# Substitutions in an antibody Fv directed at CutA

The target was the divalent cation tolerance protein CutA from Flavobacteriaceae. The site spanned helices, strands and loops bearing charged, polar and aromatic side chains.

Target sequence: MVLVHIICNSSEQATRIVDFLIEERLMLNALVSDKLLYKQRRNDEKESFEQTLIMGTTKALLFTKINERIQRKFIKNPPLIYAMPIIYMDEKQSKNLRKKTEKA

Starting Fv: VH: EVQLVQSGAEVKKPGASVKVSCKASGYKFLHYELHWVRQAPGQGLEWIGGISPSLGKAKYRQKFQGRVTMTADTSTSTVYMELSSLRSEDTAVYYCARFYPHDLDDDSDNNDDVWGQGTLVTVSS VL: DVQVTQSPSSLSASVGDRVTITCRSSQSITNMNGINLLSWYLHKPGKAPQLLIYEASSRASGVPDRFSGSGSGTDFTLTISSLQPEDFATYYCMQDFNSIGTFGQGTKVEIK

Folding the sequences together gives this model.
């Protein structure tokens, strides 16, 4: 299992992505956190953006499919996507996740 | 067809409140922000604020902070703007609008800029 | 809040003239992916504003080729290559960086 982070450019993008992933059974559920300060350095200047974070769990085998589908869908304004392994998950939660997501 | 239909004109006294509605149709209501813009007689366009219906969260221009409240009713696909402590300077045509969504790709969904017909609010003694 | 300032506030022109309107923002309005979040609107009394240009340079659907937009970061320009009778109106730039909108004060284009 993996914890997926999707850093979206707006709440509009996040809403569309969450609905898509749940409808396609690529993700079981998601938390959405809005109004996050994102800071980076670009060309020796500090830049700040307001971003929306999606956090959700899914099967590790589905991550590549999630990334490909989202990158193909948002060519002009892609979100940042990455995943982290979940070392341990409660057995009931992991069984529910496997049951309710696409079989890989 | 994408439409934004606003409530009718209102006449209010100074110190009162007004609540204008904007009913959306023809698109996925939760996928787009809605914004409110006004134009007072002889003045330019002025952004008041916007709301994310999916998050139920609004942002307001600082000038209106504390006097304006925006809410969304997902069951009726309707956004409301309430402006309190009305003054004669608040006399304006109030528009709701769905701006072009820069971070949504061009797909078969309608992503065009859309404006309501406007609502005249008159504040007079 | 980001401020946007238009220049000029008004102008007089004849049909066929080339018209240029500028908009300057108080900070960069370019997002993380390099998209400039500036729009140009045409507004006539008694009608809702009409989008002409989005993302600084893209023409909205149904907008004639005589309208063009350019610029990036903080400095933006709307150009009407050959003014037509229907183009006498008030023009606004609008930025919506971080979903917070700001309109310029407007530029009234009048017949000479």
């Amino acid at each position: 299992m993996v914890l997926v982070h999707i850093i979206c450019n707006s709440s509009e993008q996040a809403t569309r992505i969450v609905d898509f992933l749940i409808e396609e059974r690529l993700m079981l559920n998601a938390l959405v956190s809005d109004k996050l300060l994102y800071k980076q350095r670009r060309n020796d200047e500090k830049e700040s953006f307001e971003q929306t974070l999606i956090m959700g769990t899914t099967k590790a085998l589905l991550f590549t499919k999630i990334n490909e589908r989202i990158q193909r869908k948002f060519i002009k304004n892609p979100p940042l996507i990455y995943a982290m392994p979940i070392i341990y998950m409660d057995e009931k939660q992991s069984k529910n996740l496997r049951k309710k997501t696409e079989k890989a | 067809e994408v439409q934004l239909v606003q409530s009718g004109a209102e006449v209010k006294k100074p110190g009162a409140s007004v609540k204008v509605s904007c009913k959306a149709s023809g698109y996925k209501f939760l996928h787009y922000e809605l914004h409110w813009v006004r134009q007072a007689p002889g003045q330019g366009l002025e952004w008041i604020g916007g709301i994310s219906p999916s998050l139920g969260k609004a942002k307001y221009r600082q000038k209106f902070q504390g006097r304006v409240t925006m809410t969304a009713d997902t069951s009726t696909s309707t956004v409301y703007m309430e402006l309190s402590s009305l003054r004669s300077e608040d006399t304006a045509v109030y528009y709701c609008a769905r701006f072009y969504p820069h971070d949504l790709d061009d797909d078969s969904d309608n992503n065009d800029d859309v404006w309501g017909q406007g609502t005249l609010v008159t504040v007079s003694s | 809040d980001v401020q946007v300032t238009q220049s000029p506030s008004s102008l007089s022109a004849s049909v066929g003239d080339r018209v240029t309107i500028t908009c300057r923002s108080s900070q960069s309005i370019t997002n993380m992916n390099g998209i400039n979040l500036l729009s140009w609107y045409l507004h006539k009394p008694g009608k809702a504003p009409q989008l002409l240009i989005y993302e600084a340079s893209s023409r909205a659907s149904g907008v004639p080729d005589r309208f063009s937009g350019s610029g990036s970061g903080t400095d933006f320009t709307l150009t009407i290559s050959s003014l037509q009778p229907e183009d006498f109106a008030t023009y606004y730039c609008m930025q919506d960086f971080n979903s917070i909108g700001t309109f310029g004060q407007g530029t009234k284009v009048e017949i000479k």

All structures and binding outcomes described here were predicted computationally, not measured. Numbering is sequential along each chain, and residues without a heavy-chain or light-chain label belong to CutA. Each mutant was built on and compared with the template, the best design up to that point.

## 1. Heavy-chain E33D

Heavy-chain Glu33, in CDR-H1, hydrogen-bonded to Ser11 and lay against the like-charged Glu12. The substitution was predicted to improve binding, and the mutant became the template. Aspartate lost the Ser11 bond but kept a backbone hydrogen bond to Glu12. Its shorter reach may have eased crowding between the acids, although they remained close.

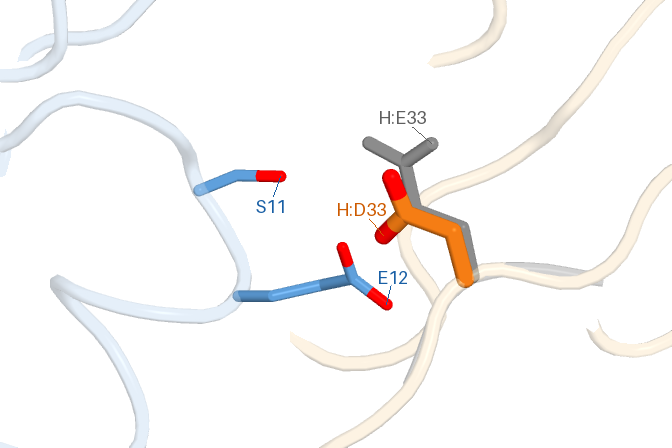
Heavy-chain E33D beside Ser11 and Glu12, with the old side chain gray, the new one orange and target residues blue. These views use one predicted model apiece and draw its polar contacts as dashes; a bond that most other predictions lack is treated as absent in the text.

## 2. Heavy-chain K59E + light-chain N31L + F97Y

Heavy-chain Lys59 contacted Lys35 and formed a salt bridge with Glu50, light-chain Asn31 hydrogen-bonded to Asn77, and light-chain Phe97 rested against Phe49. A large predicted loss followed. The complex could not be modelled reliably. Charge reversal beside Glu50 was a plausible contributor, but no substitution was isolated.

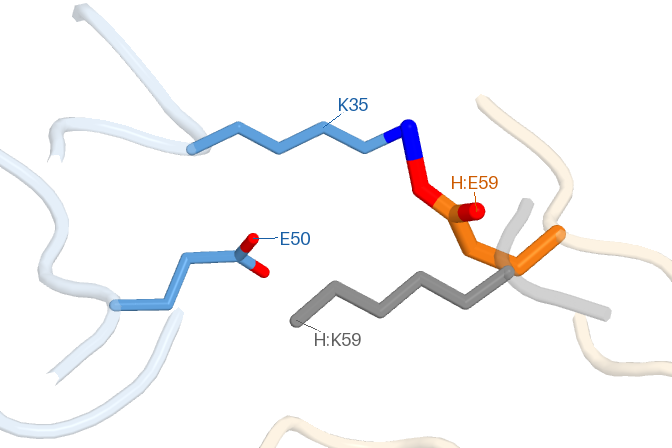
Heavy-chain K59E with Lys35 and Glu50.

## 3. Light-chain T30S

Light-chain Thr30, in CDR-L1, only grazed Phe49. Predicted binding was essentially unchanged, and the template was kept. Serine was equally peripheral, suggesting that the threonine methyl group contributed little.

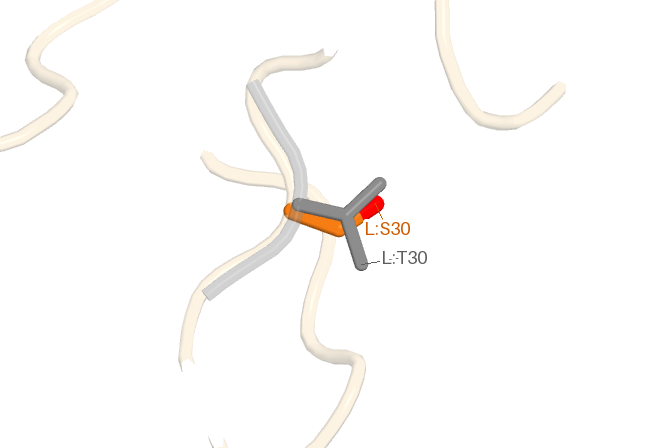
Light-chain T30S, with no target residue near enough to draw.

## 4. Heavy-chain S52T

Heavy-chain Ser52, in CDR-H2, made marginal contact with Ser11. The substitution was predicted to be neutral and was not retained. Threonine packed against Ser11 while heavy-chain Leu55 lost that contact, possibly an even exchange.

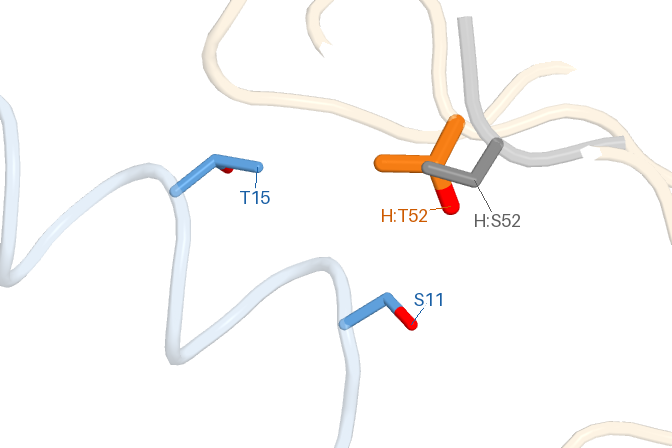
Heavy-chain S52T with Ser11 and Thr15.

## 5. Heavy-chain D33A

Heavy-chain Asp33 lay against Glu12 and hydrogen-bonded to it through the backbone. Neither gain nor loss was predicted, so aspartate stayed. Alanine kept the packing while shedding both the bond and the charge repulsion, and heavy-chain Ser52 gained hydrogen bonds to Ser11 and Glu12. A short side chain seemed to matter more here than charge.

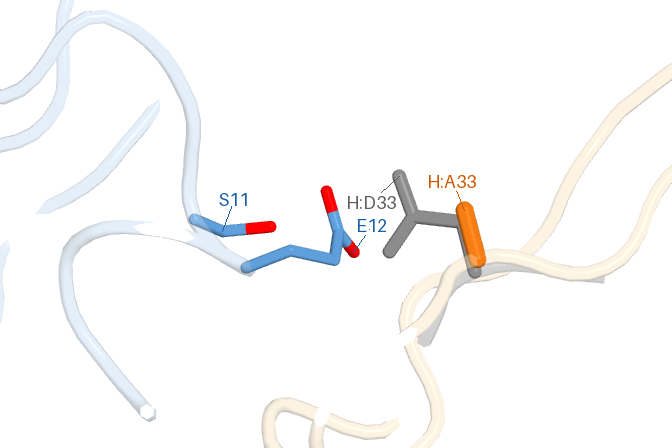
Heavy-chain D33A with Ser11 and Glu12.

## 6. Heavy-chain D106T

Heavy-chain Asp106, in CDR-H3, formed salt bridges with Arg16 and Lys73 and touched Phe74. The mutant was predicted to bind much like the template and was set aside. Threonine lost both bridges, contacted Ile75 and preserved a main-chain hydrogen bond with Lys73. The charge appeared dispensable, perhaps because exposed salt bridges barely repay the cost of displacing water.

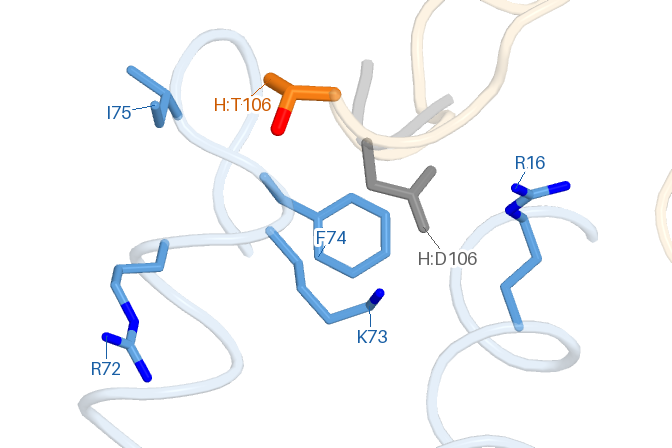
Heavy-chain D106T with Arg16, Lys73, Phe74 and Ile75.

## 7. Light-chain T30A

Light-chain Thr30 sat at the edge of Phe49. Alanine made no appreciable difference to predicted binding and was not adopted. It too scarcely reached the ring, implying that the hydroxyl group was also unnecessary.

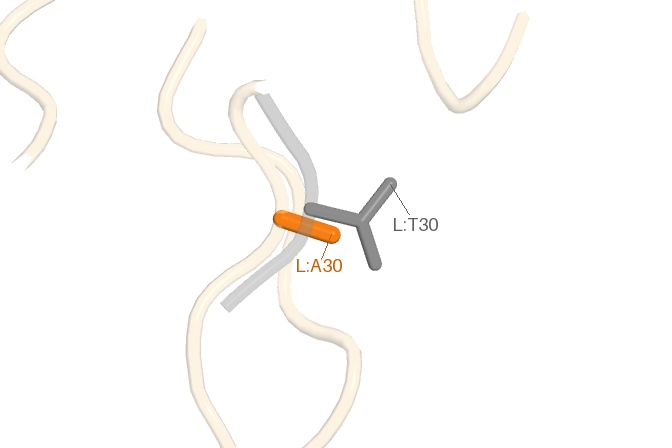
Light-chain T30A, with no target residue within drawing range.

## 8. Heavy-chain H31E + D106I + light-chain M32H

Heavy-chain His31 hydrogen-bonded to Arg16 and Asp19, heavy-chain Asp106 paired with Arg16 and Lys73, and light-chain Met32 nestled against Tyr38, Phe49 and Gln51. The combination was predicted to impair binding. Glutamate bridged to Arg16 but approached the like-charged Asp19, and isoleucine found no lasting contact. The new histidine kept Phe49 and hydrogen-bonded to Asn9 and Gln51, but lost Tyr38. Any of these could have contributed.

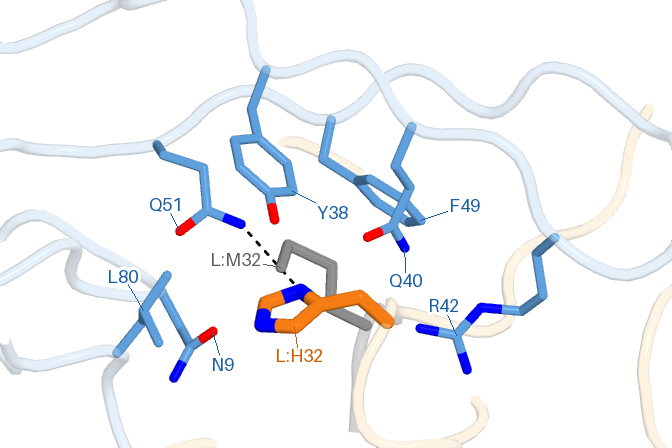
Light-chain M32H with Asn9, Tyr38, Phe49 and Gln51.

## 9. Heavy-chain H31S + D105M + light-chain N33Y

Heavy-chain His31 engaged Arg16 and Asp19, heavy-chain Asp105 hydrogen-bonded to the backbone of Ile75 and Lys76, and light-chain Asn33 bonded to Asn77 and touched Pro78. The predicted loss was large, and no dependable binding geometry emerged. Disturbing polar contacts in three loops at once may have been responsible.

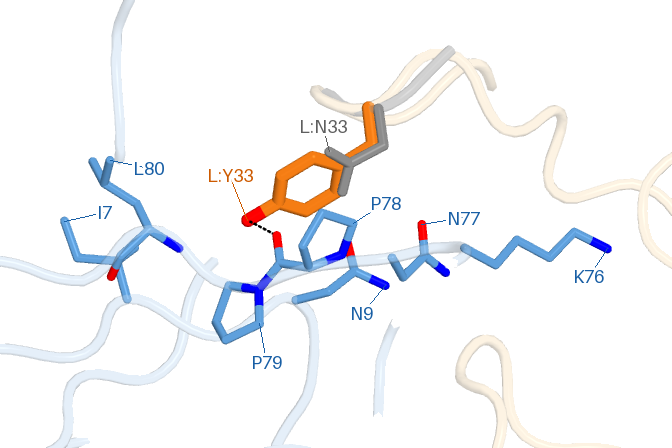
Light-chain N33Y with Asn9, Asn77, Pro78 and Leu80.

## 10. Light-chain N31V

Light-chain Asn31 hydrogen-bonded to Asn77. This single substitution was predicted to impair binding. Valine, whose side chain cannot hydrogen-bond, merely brushed Phe49, and light-chain Met32 lost contact with Gln51. The amide probably helped to seat CDR-L1.

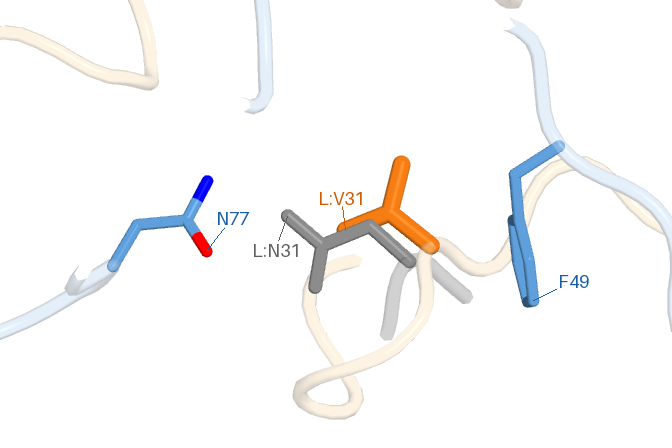
Light-chain N31V with Phe49 and Asn77.

## 11. Heavy-chain L104G

Heavy-chain Leu104 lay along the helix at Glu12, Gln13 and Arg16. A predicted gain made this mutant the template. Glycine sat loosely beside the stretch from Lys73 to Asn77, while Arg16 gained a salt bridge with heavy-chain Asp103 and packing from heavy-chain Tyr32. Less bulk and greater backbone freedom probably let CDR-H3 settle differently.

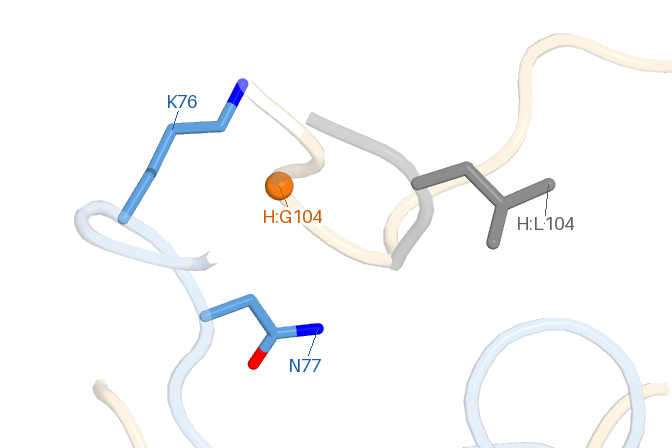
Heavy-chain L104G near Lys76 and Asn77, with the old binder superposed on the new pose.

## 12. Heavy-chain D106V

Heavy-chain Asp106 now made only its main-chain hydrogen bond with Lys73. Predicted binding held level, and the template stood. Valine kept the bond and added packing against Lys73, consistent with a position that acted mainly through its backbone.

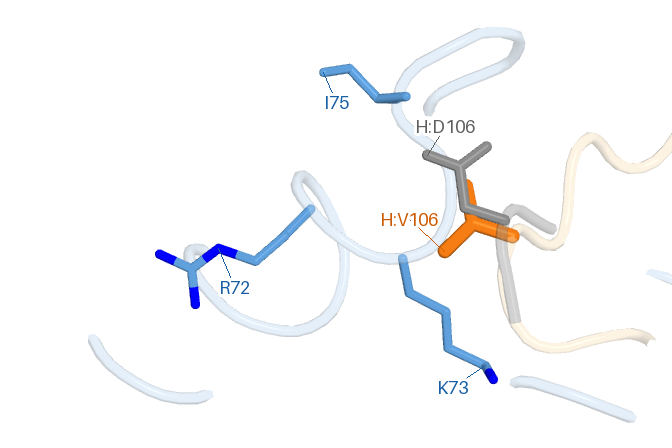
Heavy-chain D106V with Arg72, Lys73 and Ile75.

## 13. Heavy-chain L55K + D103L + light-chain N33Q

Heavy-chain Leu55 touched Asp34, heavy-chain Asp103 paired with Arg16, and light-chain Asn33 hydrogen-bonded to Asn77 and the Pro78 backbone. Together the substitutions were predicted to impair binding severely. Lysine gained a salt bridge with Asp34, but leucine forfeited the Arg16 bridge and glutamine the Asn77 bond. These losses may have outweighed the new pairing, though their shares were unresolved.

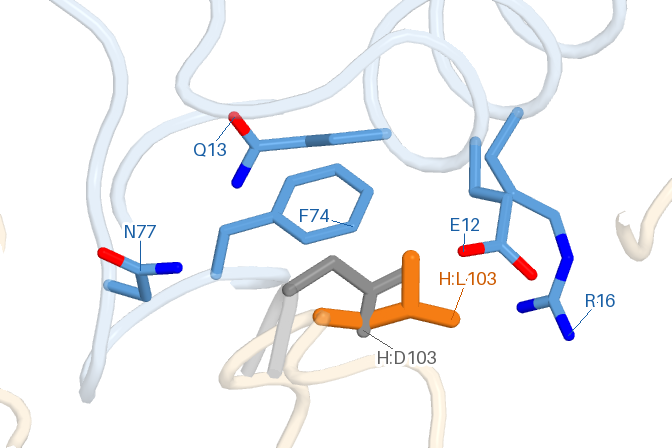
Heavy-chain D103L with Glu12, Gln13, Arg16 and Phe74.

## 14. Heavy-chain K57T + D106V + light-chain I100R

Heavy-chain Lys57 hardly reached Asp34, heavy-chain Asp106 bonded to the Lys73 backbone, and light-chain Ile100, in CDR-L3, had no consistent partner. The result was a predicted gain, and all three substitutions entered the template. Threonine hydrogen-bonded to Asp34, valine packed against Lys73, and arginine formed a salt bridge with Glu50. Since valine alone had been neutral, the benefit probably came from one or both new polar contacts.

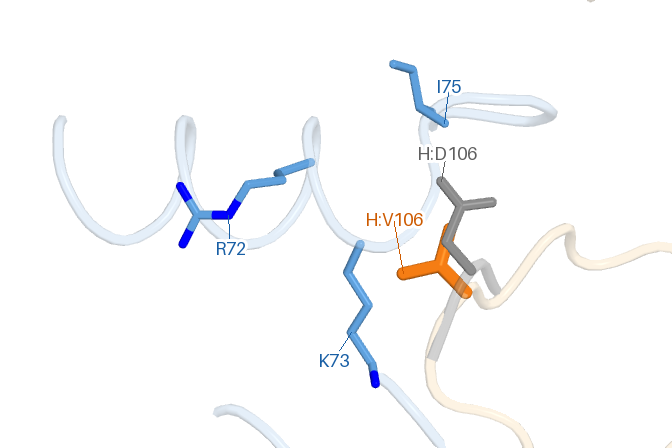
Heavy-chain D106V in this mutant, with Arg72, Lys73 and Ile75.

## 15. Light-chain R100K

Light-chain Arg100 paired with Glu50. No real change in binding was predicted, and arginine remained. Lysine made the same salt bridge, suggesting that either cation would serve.

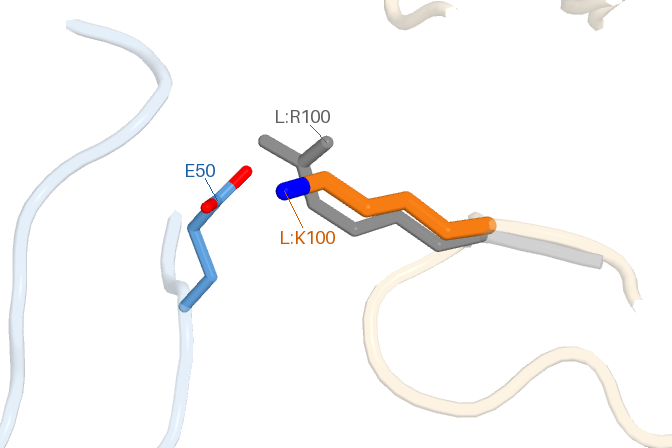
Light-chain R100K with Glu50.

## 16. Heavy-chain Y32R

Heavy-chain Tyr32 leaned against Arg16. Predicted binding was comparable to that of the template, which was retained. Arginine formed a salt bridge with Glu12 but lay near the positive Arg16, so attraction and repulsion may have cancelled.

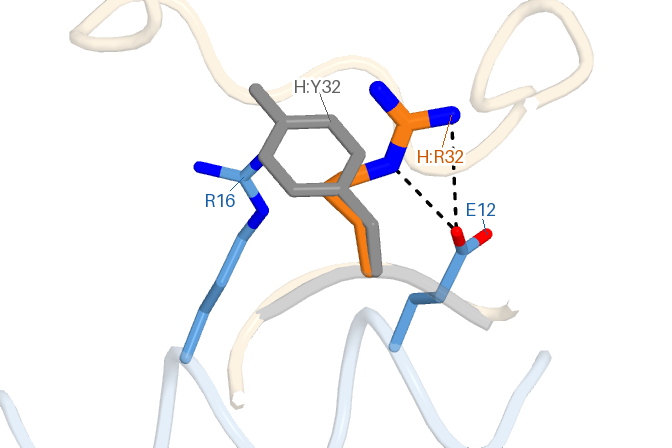
Heavy-chain Y32R with Glu12 and Arg16.

## Final design and target preferences

Mutant 14 was the best overall, with a large predicted gain over the start. It carried heavy-chain E33D + K57T + L104G + D106V and light-chain I100R.

Final Fv: VH: EVQLVQSGAEVKKPGASVKVSCKASGYKFLHYDLHWVRQAPGQGLEWIGGISPSLGTAKYRQKFQGRVTMTADTSTSTVYMELSSLRSEDTAVYYCARFYPHDGDVDSDNNDDVWGQGTLVTVSS VL: DVQVTQSPSSLSASVGDRVTITCRSSQSITNMNGINLLSWYLHKPGKAPQLLIYEASSRASGVPDRFSGSGSGTDFTLTISSLQPEDFATYYCMQDFNSRGTFGQGTKVEIK

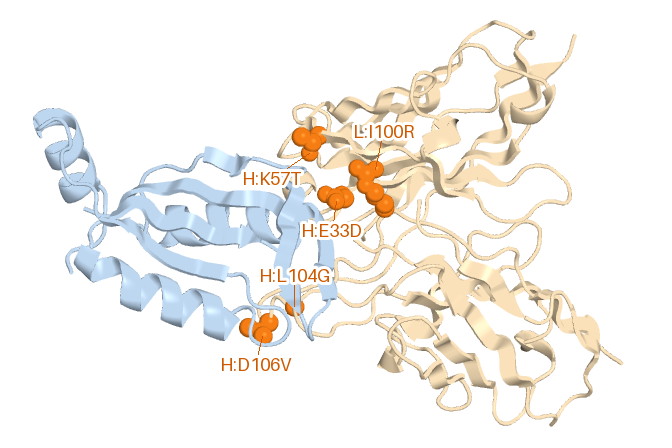
The final complex, with CutA pale blue, the Fv pale orange and side chains that differ from the start as orange spheres.

Along the helices, the predictions favored an acidic CDR-H3, with heavy-chain Asp103, Asp105 and Asp107 facing Arg16 and Lys73. They preferred glycine to leucine at heavy-chain position 104, and a short side chain at heavy-chain position 33 beside Glu12. At Asp34 and Glu50, the favored design offered a hydrogen-bonding threonine at heavy-chain position 57 and cations at heavy-chain position 59 and light-chain position 100. Light-chain Asn31 and Asn33 supplied small amides for Asn77, while light-chain Met32 and Phe97 gave hydrophobic cover to Phe49.

Light-chain position 30 and heavy-chain positions 32, 52 and 106 tolerated the single substitutions tried. The predictions disfavored glutamate at heavy-chain position 33 and valine at light-chain position 31. Less certainly, because the evidence came from combined substitutions, they argued against placing an acid opposite Glu50, removing the charge of heavy-chain Asp103 or Asp105, or replacing heavy-chain His31, light-chain Met32 or light-chain Asn33.